Side-chain changes in an antibody Fv against PERMA_0533

The target was nucleoid-associated protein PERMA_0533 from Hydrogenothermaceae.

Target sequence: MFNLGNLGEMMKMMKSMQENIEKAKEELRKEEIVVEVGGGMVKVILNGLGEIKDVLIDKTLLTEDNHEILQDLLVAAFNEANRRTKEVMGEKMTQAAGLPSNIPGLGNLF

Starting Fv, numbered sequentially along each chain: VH: QVQLVQSGGGVVQPGRSLKLSCLASGYTITEASMNWVKQRPGRGLEWIGRIDSDSDYTHYNQDFKDRFTISRDKSKNTLYLQMNSLRPEDTAVYYCARFESLSLQDWGQGTLVTVSS VL: DIQMTQSPSTLSASVGDRVTITCKASENIYTLLSWYQQKPGKAPKLLIYGASNLQTGVPSRFSGSGSGTDFTLTISSLQPDDFATYYCGQQIRDVYTFGQGTKVEVK

In silico complex, binder last:
């Protein structure tokens, strides 16, 4: 079915796509996402690949009376971080793969 | 010392727009989340919304999200409130406020907006 | 949204009186409550944060207490400078809400 010319062109296209995807991952690692909840009480800093770099907590929350609200704020921050990461990653990987960027939910595939 | 100096108020007709300004000094405006608070004459305090400290993410009281937009200009160290489609019930004093240590610690002097024919 | 209910709405008092203002939250806000003082024509001023912590520069006659849903602001001996409107406020979620205010006026 394939002649050598067709196979060579297909392999060249696949290599180009692979290189674009790897470049996109590198760019995502350099991006900064900052999630802030509770008006600034808790912040989570991560990159576009979802790697968490820092967690910042207002020290006034660090009391026994506040441990439950701190847990709630952390859950909210991590869920929002996950949501933001999927959105940013999906847009970047869609561009790298040459797919339309307007496909809802595409970021979840990566 | 943190100071918030407000400007941009005035008398406007219903349906018009205004943009309020809040100039910060004594800190960089991206070091803390910034808030807008409304107070109608003879009434209590009503929170409008905020912008996060390190990002442009905004949060709004449901009553304002359709007509009011919070933004800032980092290069001018200035917070903004864009108010569109103004109504007579928007007549109020508007405060900007800085969040610090679990509270709205620093307040601007307030800006009067009057919406009337 | 968490509703904050203050009582009383208005309070008449004399210099030297012990004044107590209460604030009730519609759900548990732990100790994440602030008290503000406002005089006519002026911006609100923070008095107390975290239910009981006195802000720098606030006279020691002011104190706060409570946790959960029930909170109290106390002025141990009212001074002429203390005739004002007082608000409680909270931001345990991403939405600030304030009590309706308590006006402390001359008896």
């Amino acid at each position: 079915m394939f002649n050598l010319g067709n196979l060579g062109e297909m392999m060249k296209m696949m290599k180009s796509m692979q290189e674009n995807i790897e470049k996109a991952k590198e760019e995502l690692r350099k991006e900064e996402i900052v999630v802030e909840v509770g008006g600034g009480m808790v912040k989570v800093i991560l990159n576009g690949l979802g790697e968490i770099k820092d967690v910042l907590i207002d020290k006034t929350l660090l009391t026994e009376d506040n441990h439950e609200i701190l847990q709630d704020l952390l859950v909210a921050a991590f869920n929002e971080a996950n949501r933001r990461t999927k959105e940013v990653m999906g847009e970047k990987m869609t561009q790298a793969a040459g797919l339309p960027s307007n496909i809802p939910g595409l970021g979840n595939l990566f | 010392q943190v100071q918030l100096v407000q400007s941009g108020g005035g008398v406007v007709q219903p349906g018009r727009s205004l943009k309020l300004s809040c100039l910060a000094s004594g800190y960089t405006i991206t070091e803390a989340s910034m808030n807008w608070v409304k107070q109608r004459p003879g009434r209590g305090l009503e929170w409008i919304g905020r912008i996060d400290s390190d990002s442009d993410y905004t949060h709004y009281n449901q009553d304002f999200k359709d007509r009011f937009t919070i933004s800032r200009d980092k290069s001018k160290n200035t917070l903004y409130l864009q108010m569109n489609s103004l109504r007579p019930e928007d007549t109020a004093v508007y405060y900007c406020a800085r969040f610090e240590s679990l509270s709205l610690q620093d307040w601007g002097q307030g800006t009067l907006v009057t919406v009337s024919s | 949204d968490i509703q904050m209910t203050q009582s009383p709405s208005t309070l008449s008092a004399s210099v030297g009186d012990r004044v107590t203002i209460t604030c009730k939250a519609s759900e548990n806000i732990y100790t994440l409550l602030s008290w503000y003082q406002q005089k006519p024509g002026k911006a609100p001023k923070l008095l107390i944060y975290g239910a009981s912590n006195l802000q720098t520069g606030v006279p020691s006659r002011f104190s706060g207490s409570g946790s959960g849903t029930d909170f109290t602001l106390t002025i141990s001996s009212l001074q002429p400078d203390d005739f004002a409107t007082y608000y409680c406020g909270q931001q345990i979620r991403d939405v600030y809400t304030f009590g309706q205010g308590t006006k402390v006026e001359v008896k």

All structures, and every verdict on whether binding rose or fell, were computed rather than measured.

1. The first variant combined heavy-chain D52E and F99G with light-chain D94Y. Asp52 had lain against the like-charged target Glu36, Phe99 had covered target Gly39, Gly40 and Met41, and Asp94 had grazed target Val37 and Gly38. Predicted binding fell below that of the starting design. No reliable pose emerged, but removing the ring probably left the target's glycine loop uncovered.

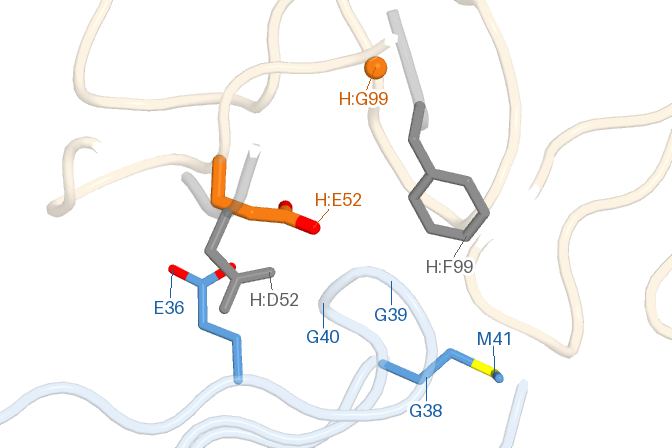
Heavy-chain D52E and F99G near target Glu36 and Gly38 to Met41, with old side chains gray, new ones orange and target residues blue. Throughout, dashed lines are the polar contacts of just the one model drawn; the discussion ignores those that don't recur across predictions.

2. Heavy-chain Y57K accompanied light-chain L32V and I92A. Tyr57 had rested on target Arg84, Leu32 on target Met41, Leu61 and Ile69, and Ile92 on Ile69. The modelled outcome was a steep decline. The complex could not be placed confidently; shorter side chains may have underfilled the hydrophobic patch, and lysine may have repelled Arg84.

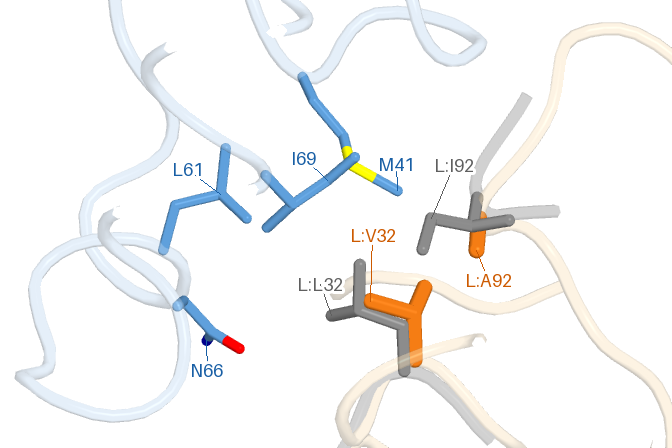
Light-chain L32V and I92A overlaid on the earlier pose, with target Met41, Leu61 and Ile69.

3. Heavy-chain S33R and S53Y were paired with light-chain D94Q. Ser33 had hydrogen-bonded to the target Gly39 backbone and Ser53 to target Glu36 and Lys43, while Asp94 made only glancing contact. A large loss of affinity was predicted. The pose was uncertain, though bulky replacements for two closely fitted serines plausibly crowded the interface.

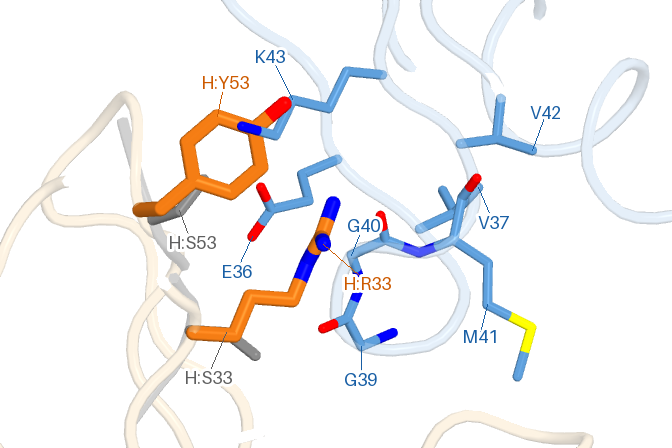
Heavy-chain S33R and S53Y overlaid on the earlier pose, with target Glu36, Gly39 and Lys43.

4. Heavy-chain Y57Q joined light-chain T31V and I92Q. Tyr57 had contacted target Arg84, Thr31 had hydrogen-bonded to target Asn66, and Ile92 had touched target Ile69. The variant was a marked regression in the model, without a dependable pose. Losing a ring, a hydroxyl and a nonpolar contact could each have contributed.

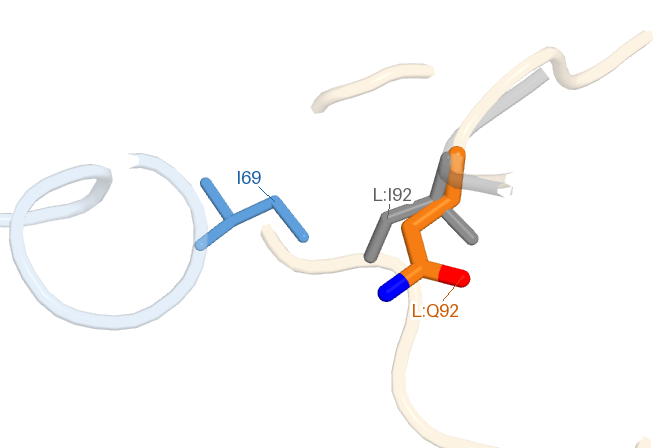
Light-chain I92Q overlaid on the earlier pose, beside target Ile69.

5. Heavy-chain T28S and D52E were combined with light-chain Y96W. Only Asp52, beside target Glu36, had made steady contact. The predicted outcome was an improvement, and all three changes were kept. Glu52 formed a salt bridge with target Arg84, and heavy-chain Arg50 formed one with Glu36, although heavy-chain Ser33 and light-chain Ile92 lost contacts. The longer acid probably reached a favorable partner while easing repulsion, but its effect was not isolated.

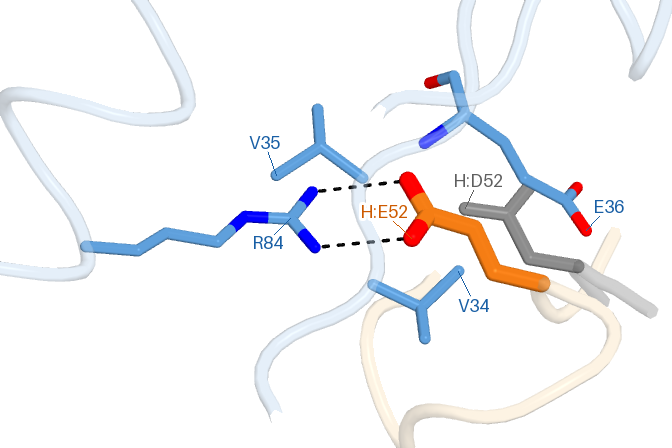
Heavy-chain D52E with target Glu36 and Arg84.

6. Heavy-chain Y57N and S101M came with light-chain D94F. Tyr57 had lain on target Arg84, Ser101 had brushed target Asp58, and Asp94 now hydrogen-bonded to the backbone of target Gly38 and Gly39. Predicted affinity dropped sharply. The pose shifted, and Met101 reached target Thr60, but Asn57 and Phe94 held no steady contacts. One new contact apparently could not replace the lost ring packing and backbone bonds.

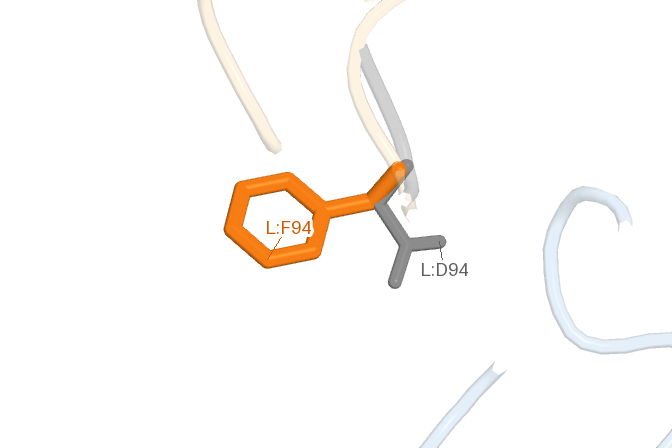
Light-chain D94F, with the old binder overlaid on the new pose and no target residue close enough to draw.

7. Heavy-chain T30N and light-chain V95G replaced residues that had no steady target contact. Modelled binding improved on the best design so far, and both changes were retained. Neither new residue engaged the target, yet heavy-chain Ser33 and Arg50 gained hydrogen bonds to target Glu36, and Ser33 regained its bond to target Gly39. The benefit was presumably indirect, perhaps through loop shape.

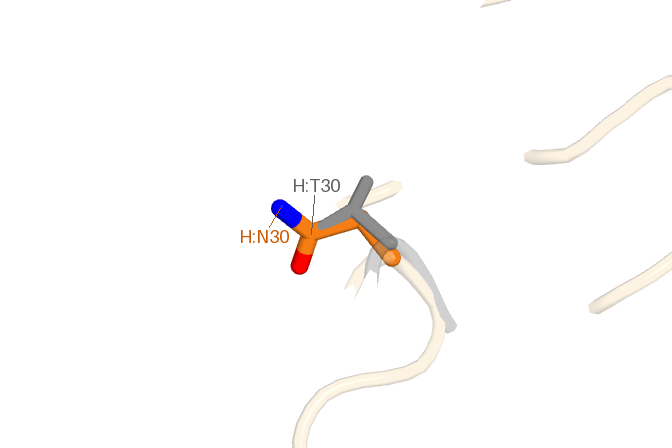
Heavy-chain T30N, with no target residue close enough to draw.

8. Heavy-chain L102S accompanied light-chain R93Y and G95S. Leu102 had lain against target Met41, Asp58 and Thr60, Arg93 had skimmed target Ile69, and Gly95 had no steady contact. The prediction was a gain of affinity, and all three changes were carried forward. Ser102 added hydrogen bonds to Asp58 and Thr60, Tyr93 settled against Ile69, and Ser95 made no steady contact. Matching a hydroxyl to polar neighbors and a ring to a nonpolar one probably outweighed two hydrogen bonds lost at target Gly39.

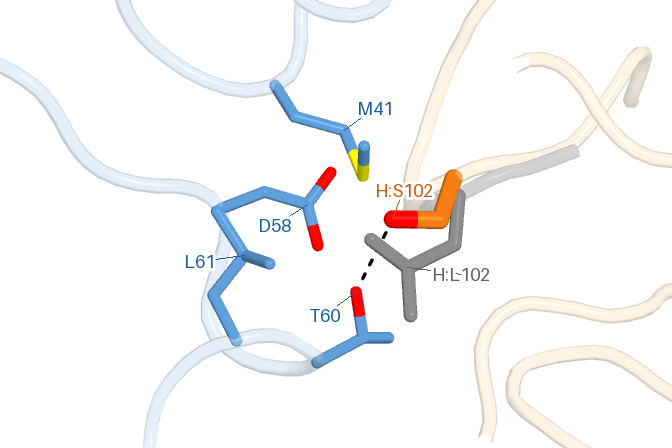
Heavy-chain L102S with target Met41, Asp58 and Thr60.

9. Heavy-chain S33R was paired with light-chain Y30F. Ser33 now only brushed target Glu36 and Gly39, while Tyr30 lay on target Glu68 and Ile69. Predicted binding fell far below the best design so far. In a different pose, Arg33 formed a salt bridge with target Asp58, and Phe30 moved to target Asp72, Val75 and Ala76. Arginine may have been too large for the previous arrangement.

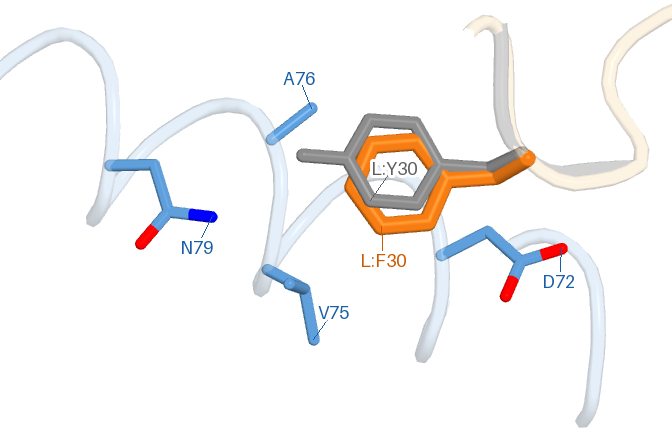
Light-chain Y30F with target Asp72, Val75 and Ala76, the old binder overlaid on the new pose.

10. The heavy chain received S33F, S55D and Y57E. Ser33 had lightly touched target Glu36 and Gly39, and Ser55 target Val34 and Arg84; Tyr57 had lain on Arg84 and hydrogen-bonded to target Arg83. The computed outcome was a severe decline. The Fv docked differently, with Phe33 on target Gly39 to Met41, Asp55 disengaged and Glu57 near Glu36. Added bulk and like-charge repulsion were plausible causes.

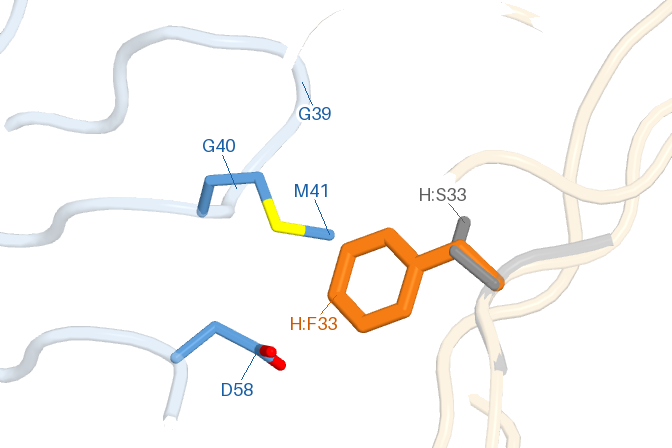
Heavy-chain S33F with target Gly39 to Met41, the old binder overlaid on the new pose.

11. Heavy-chain D54E and F99T were made together. Asp54 had touched target Val34 and formed a salt bridge with target Lys43, and Phe99 had covered target Gly39 to Met41. A large loss of affinity was predicted. The pose shifted, Glu54 lost the salt bridge, and Thr99 reached only Gly39. The acid's length and the ring's breadth may both have mattered.

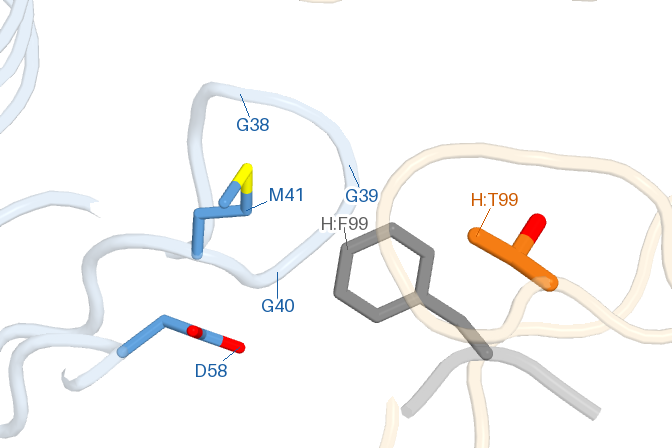
Heavy-chain F99T with target Gly38 to Met41 and Asp58.

12. Heavy-chain S102L joined light-chain I92V and D94Q. Ser102 had hydrogen-bonded to target Asp58 and Thr60, Ile92 had touched target Ile69, and Asp94 had bonded to the target's glycine loop. The model showed a major regression. In a new pose, Leu102 lay by Ile69 and target Leu73, Val92 made a backbone bond with target Gly38, and Gln94 merely grazed target Glu36. Because earlier designs accommodated Leu102, the light-chain changes probably contributed.

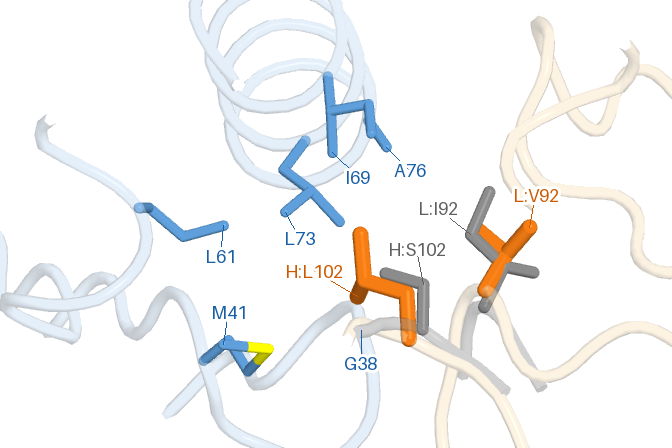
Heavy-chain S102L and light-chain I92V with target Gly38, Ile69 and Leu73, the old binder overlaid on the new pose.

13. Heavy-chain E52L and S102F accompanied light-chain L32D. Glu52 had bridged to target Arg84, Ser102 had bonded to target Asp58 and Thr60, and Leu32 had contacted target Met41, Leu61, Asn66 and Ile69. The predicted outcome was a steep decline. No trustworthy pose was found, but stripping polar groups from polar sites while putting charge on a hydrophobic patch was probably costly.

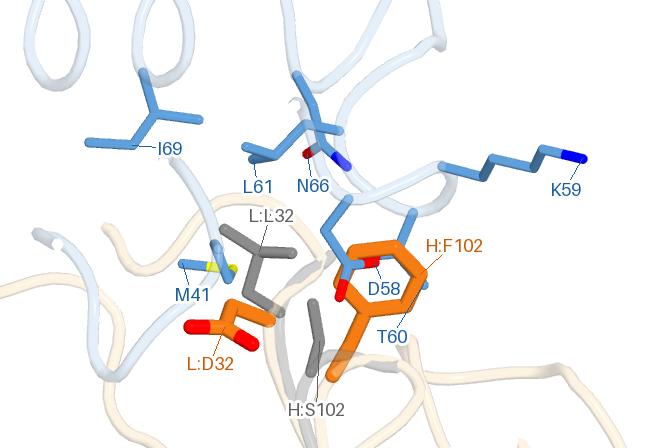
Heavy-chain S102F and light-chain L32D overlaid on the earlier pose, with target Met41, Asp58, Thr60 and Ile69.

14. Heavy-chain E52Q came with light-chain Q91T and D94Y. Glu52 had engaged target Glu36 and Arg84, Gln91 had skimmed target Gly38, Gly39 and Met41, and Asp94 had bonded to both glycines. Predicted affinity fell greatly. Gln52 still touched Glu36 but lost the backbone bond and salt bridge, Thr91 kept the faint contacts, and Tyr94 disengaged. Losing the two carboxylates was the likeliest explanation.

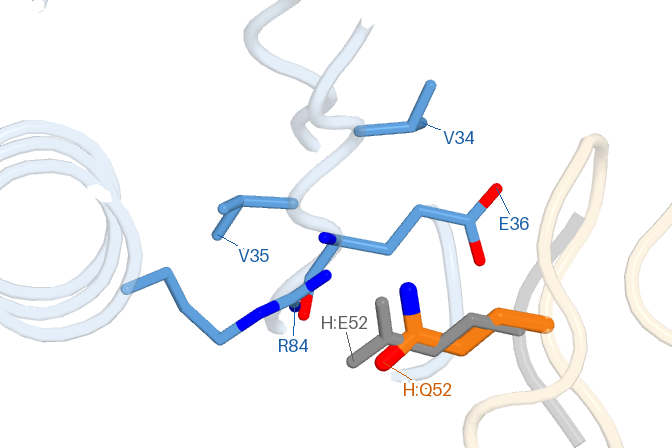
Heavy-chain E52Q with target Glu36 and Arg84.

15. Heavy-chain S33P and S55V were combined with light-chain Y49F. Ser33 had brushed target Glu36 and Gly39, Ser55 target Val34 and Arg84, and the framework residue Tyr49 had rested on target Thr60. Modelled binding fell well below the best design so far. The pose changed, with Pro33 just reaching Gly39, Val55 out of steady contact and Phe49 on target Ile69. The contacts did not explain so large an effect.

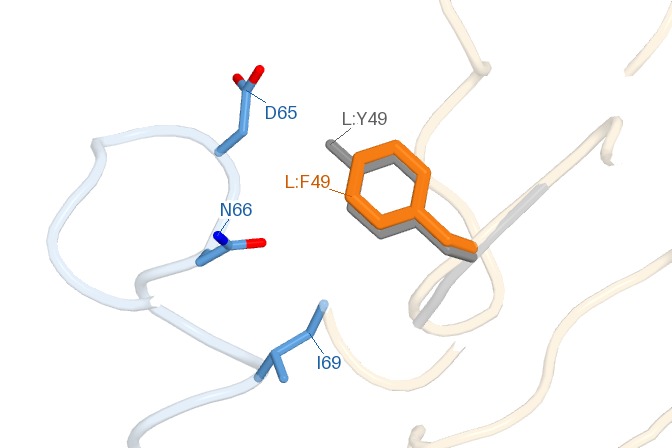
Light-chain Y49F with target Asp65, Asn66 and Ile69, the old binder overlaid on the new pose.

Variant 8 was the best overall, carrying heavy-chain T28S, T30N, D52E and L102S and light-chain R93Y, V95S and Y96W. It was predicted to bind far better than the starting design, with moderate confidence in its interface.

Final sequence: VH: QVQLVQSGGGVVQPGRSLKLSCLASGYSINEASMNWVKQRPGRGLEWIGRIESDSDYTHYNQDFKDRFTISRDKSKNTLYLQMNSLRPEDTAVYYCARFESSSLQDWGQGTLVTVSS VL: DIQMTQSPSTLSASVGDRVTITCKASENIYTLLSWYQQKPGKAPKLLIYGASNLQTGVPSRFSGSGSGTDFTLTISSLQPDDFATYYCGQQIYDSWTFGQGTKVEVK

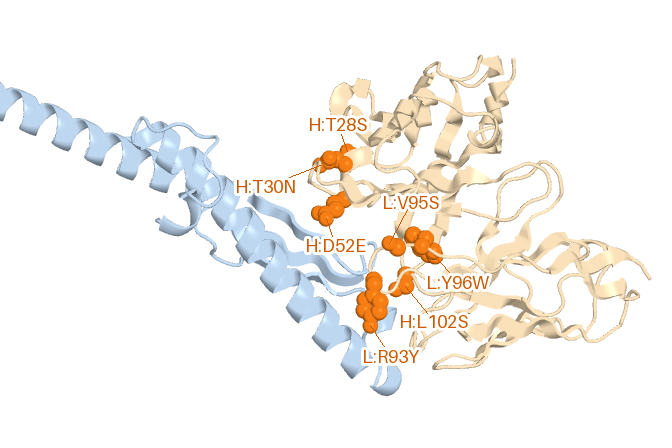
The final complex, with the target pale blue, the binder pale orange and side chains that differ from the start as orange spheres.

Although no change was tested alone, the predictions favored complementary charge around the target's strand: heavy-chain Arg50 for target Glu36, Glu52 for Arg84 and Asp54 for Lys43, supported by hydrogen bonds from Ser53 and the Tyr57 ring against Arg84. The target's glycine loop was best served by a broad ring at heavy-chain 99 and an aspartate accepting backbone hydrogen bonds at light-chain 94. Target Asp58, Thr60 and Asn66 suited small hydroxyl side chains, supplied by heavy-chain Ser102 and light-chain Thr31. The hydrophobic patch of target Met41, Leu61 and Ile69 suited light-chain Leu32, with Tyr30, Ile92 and Tyr93 around Ile69.

The predictions disfavored variants that put bulk or proline at heavy-chain 33, removed the rings at heavy-chain 57 or 99, neutralized heavy-chain 52 or light-chain 94, or shrank or charged the side chains facing the hydrophobic patch.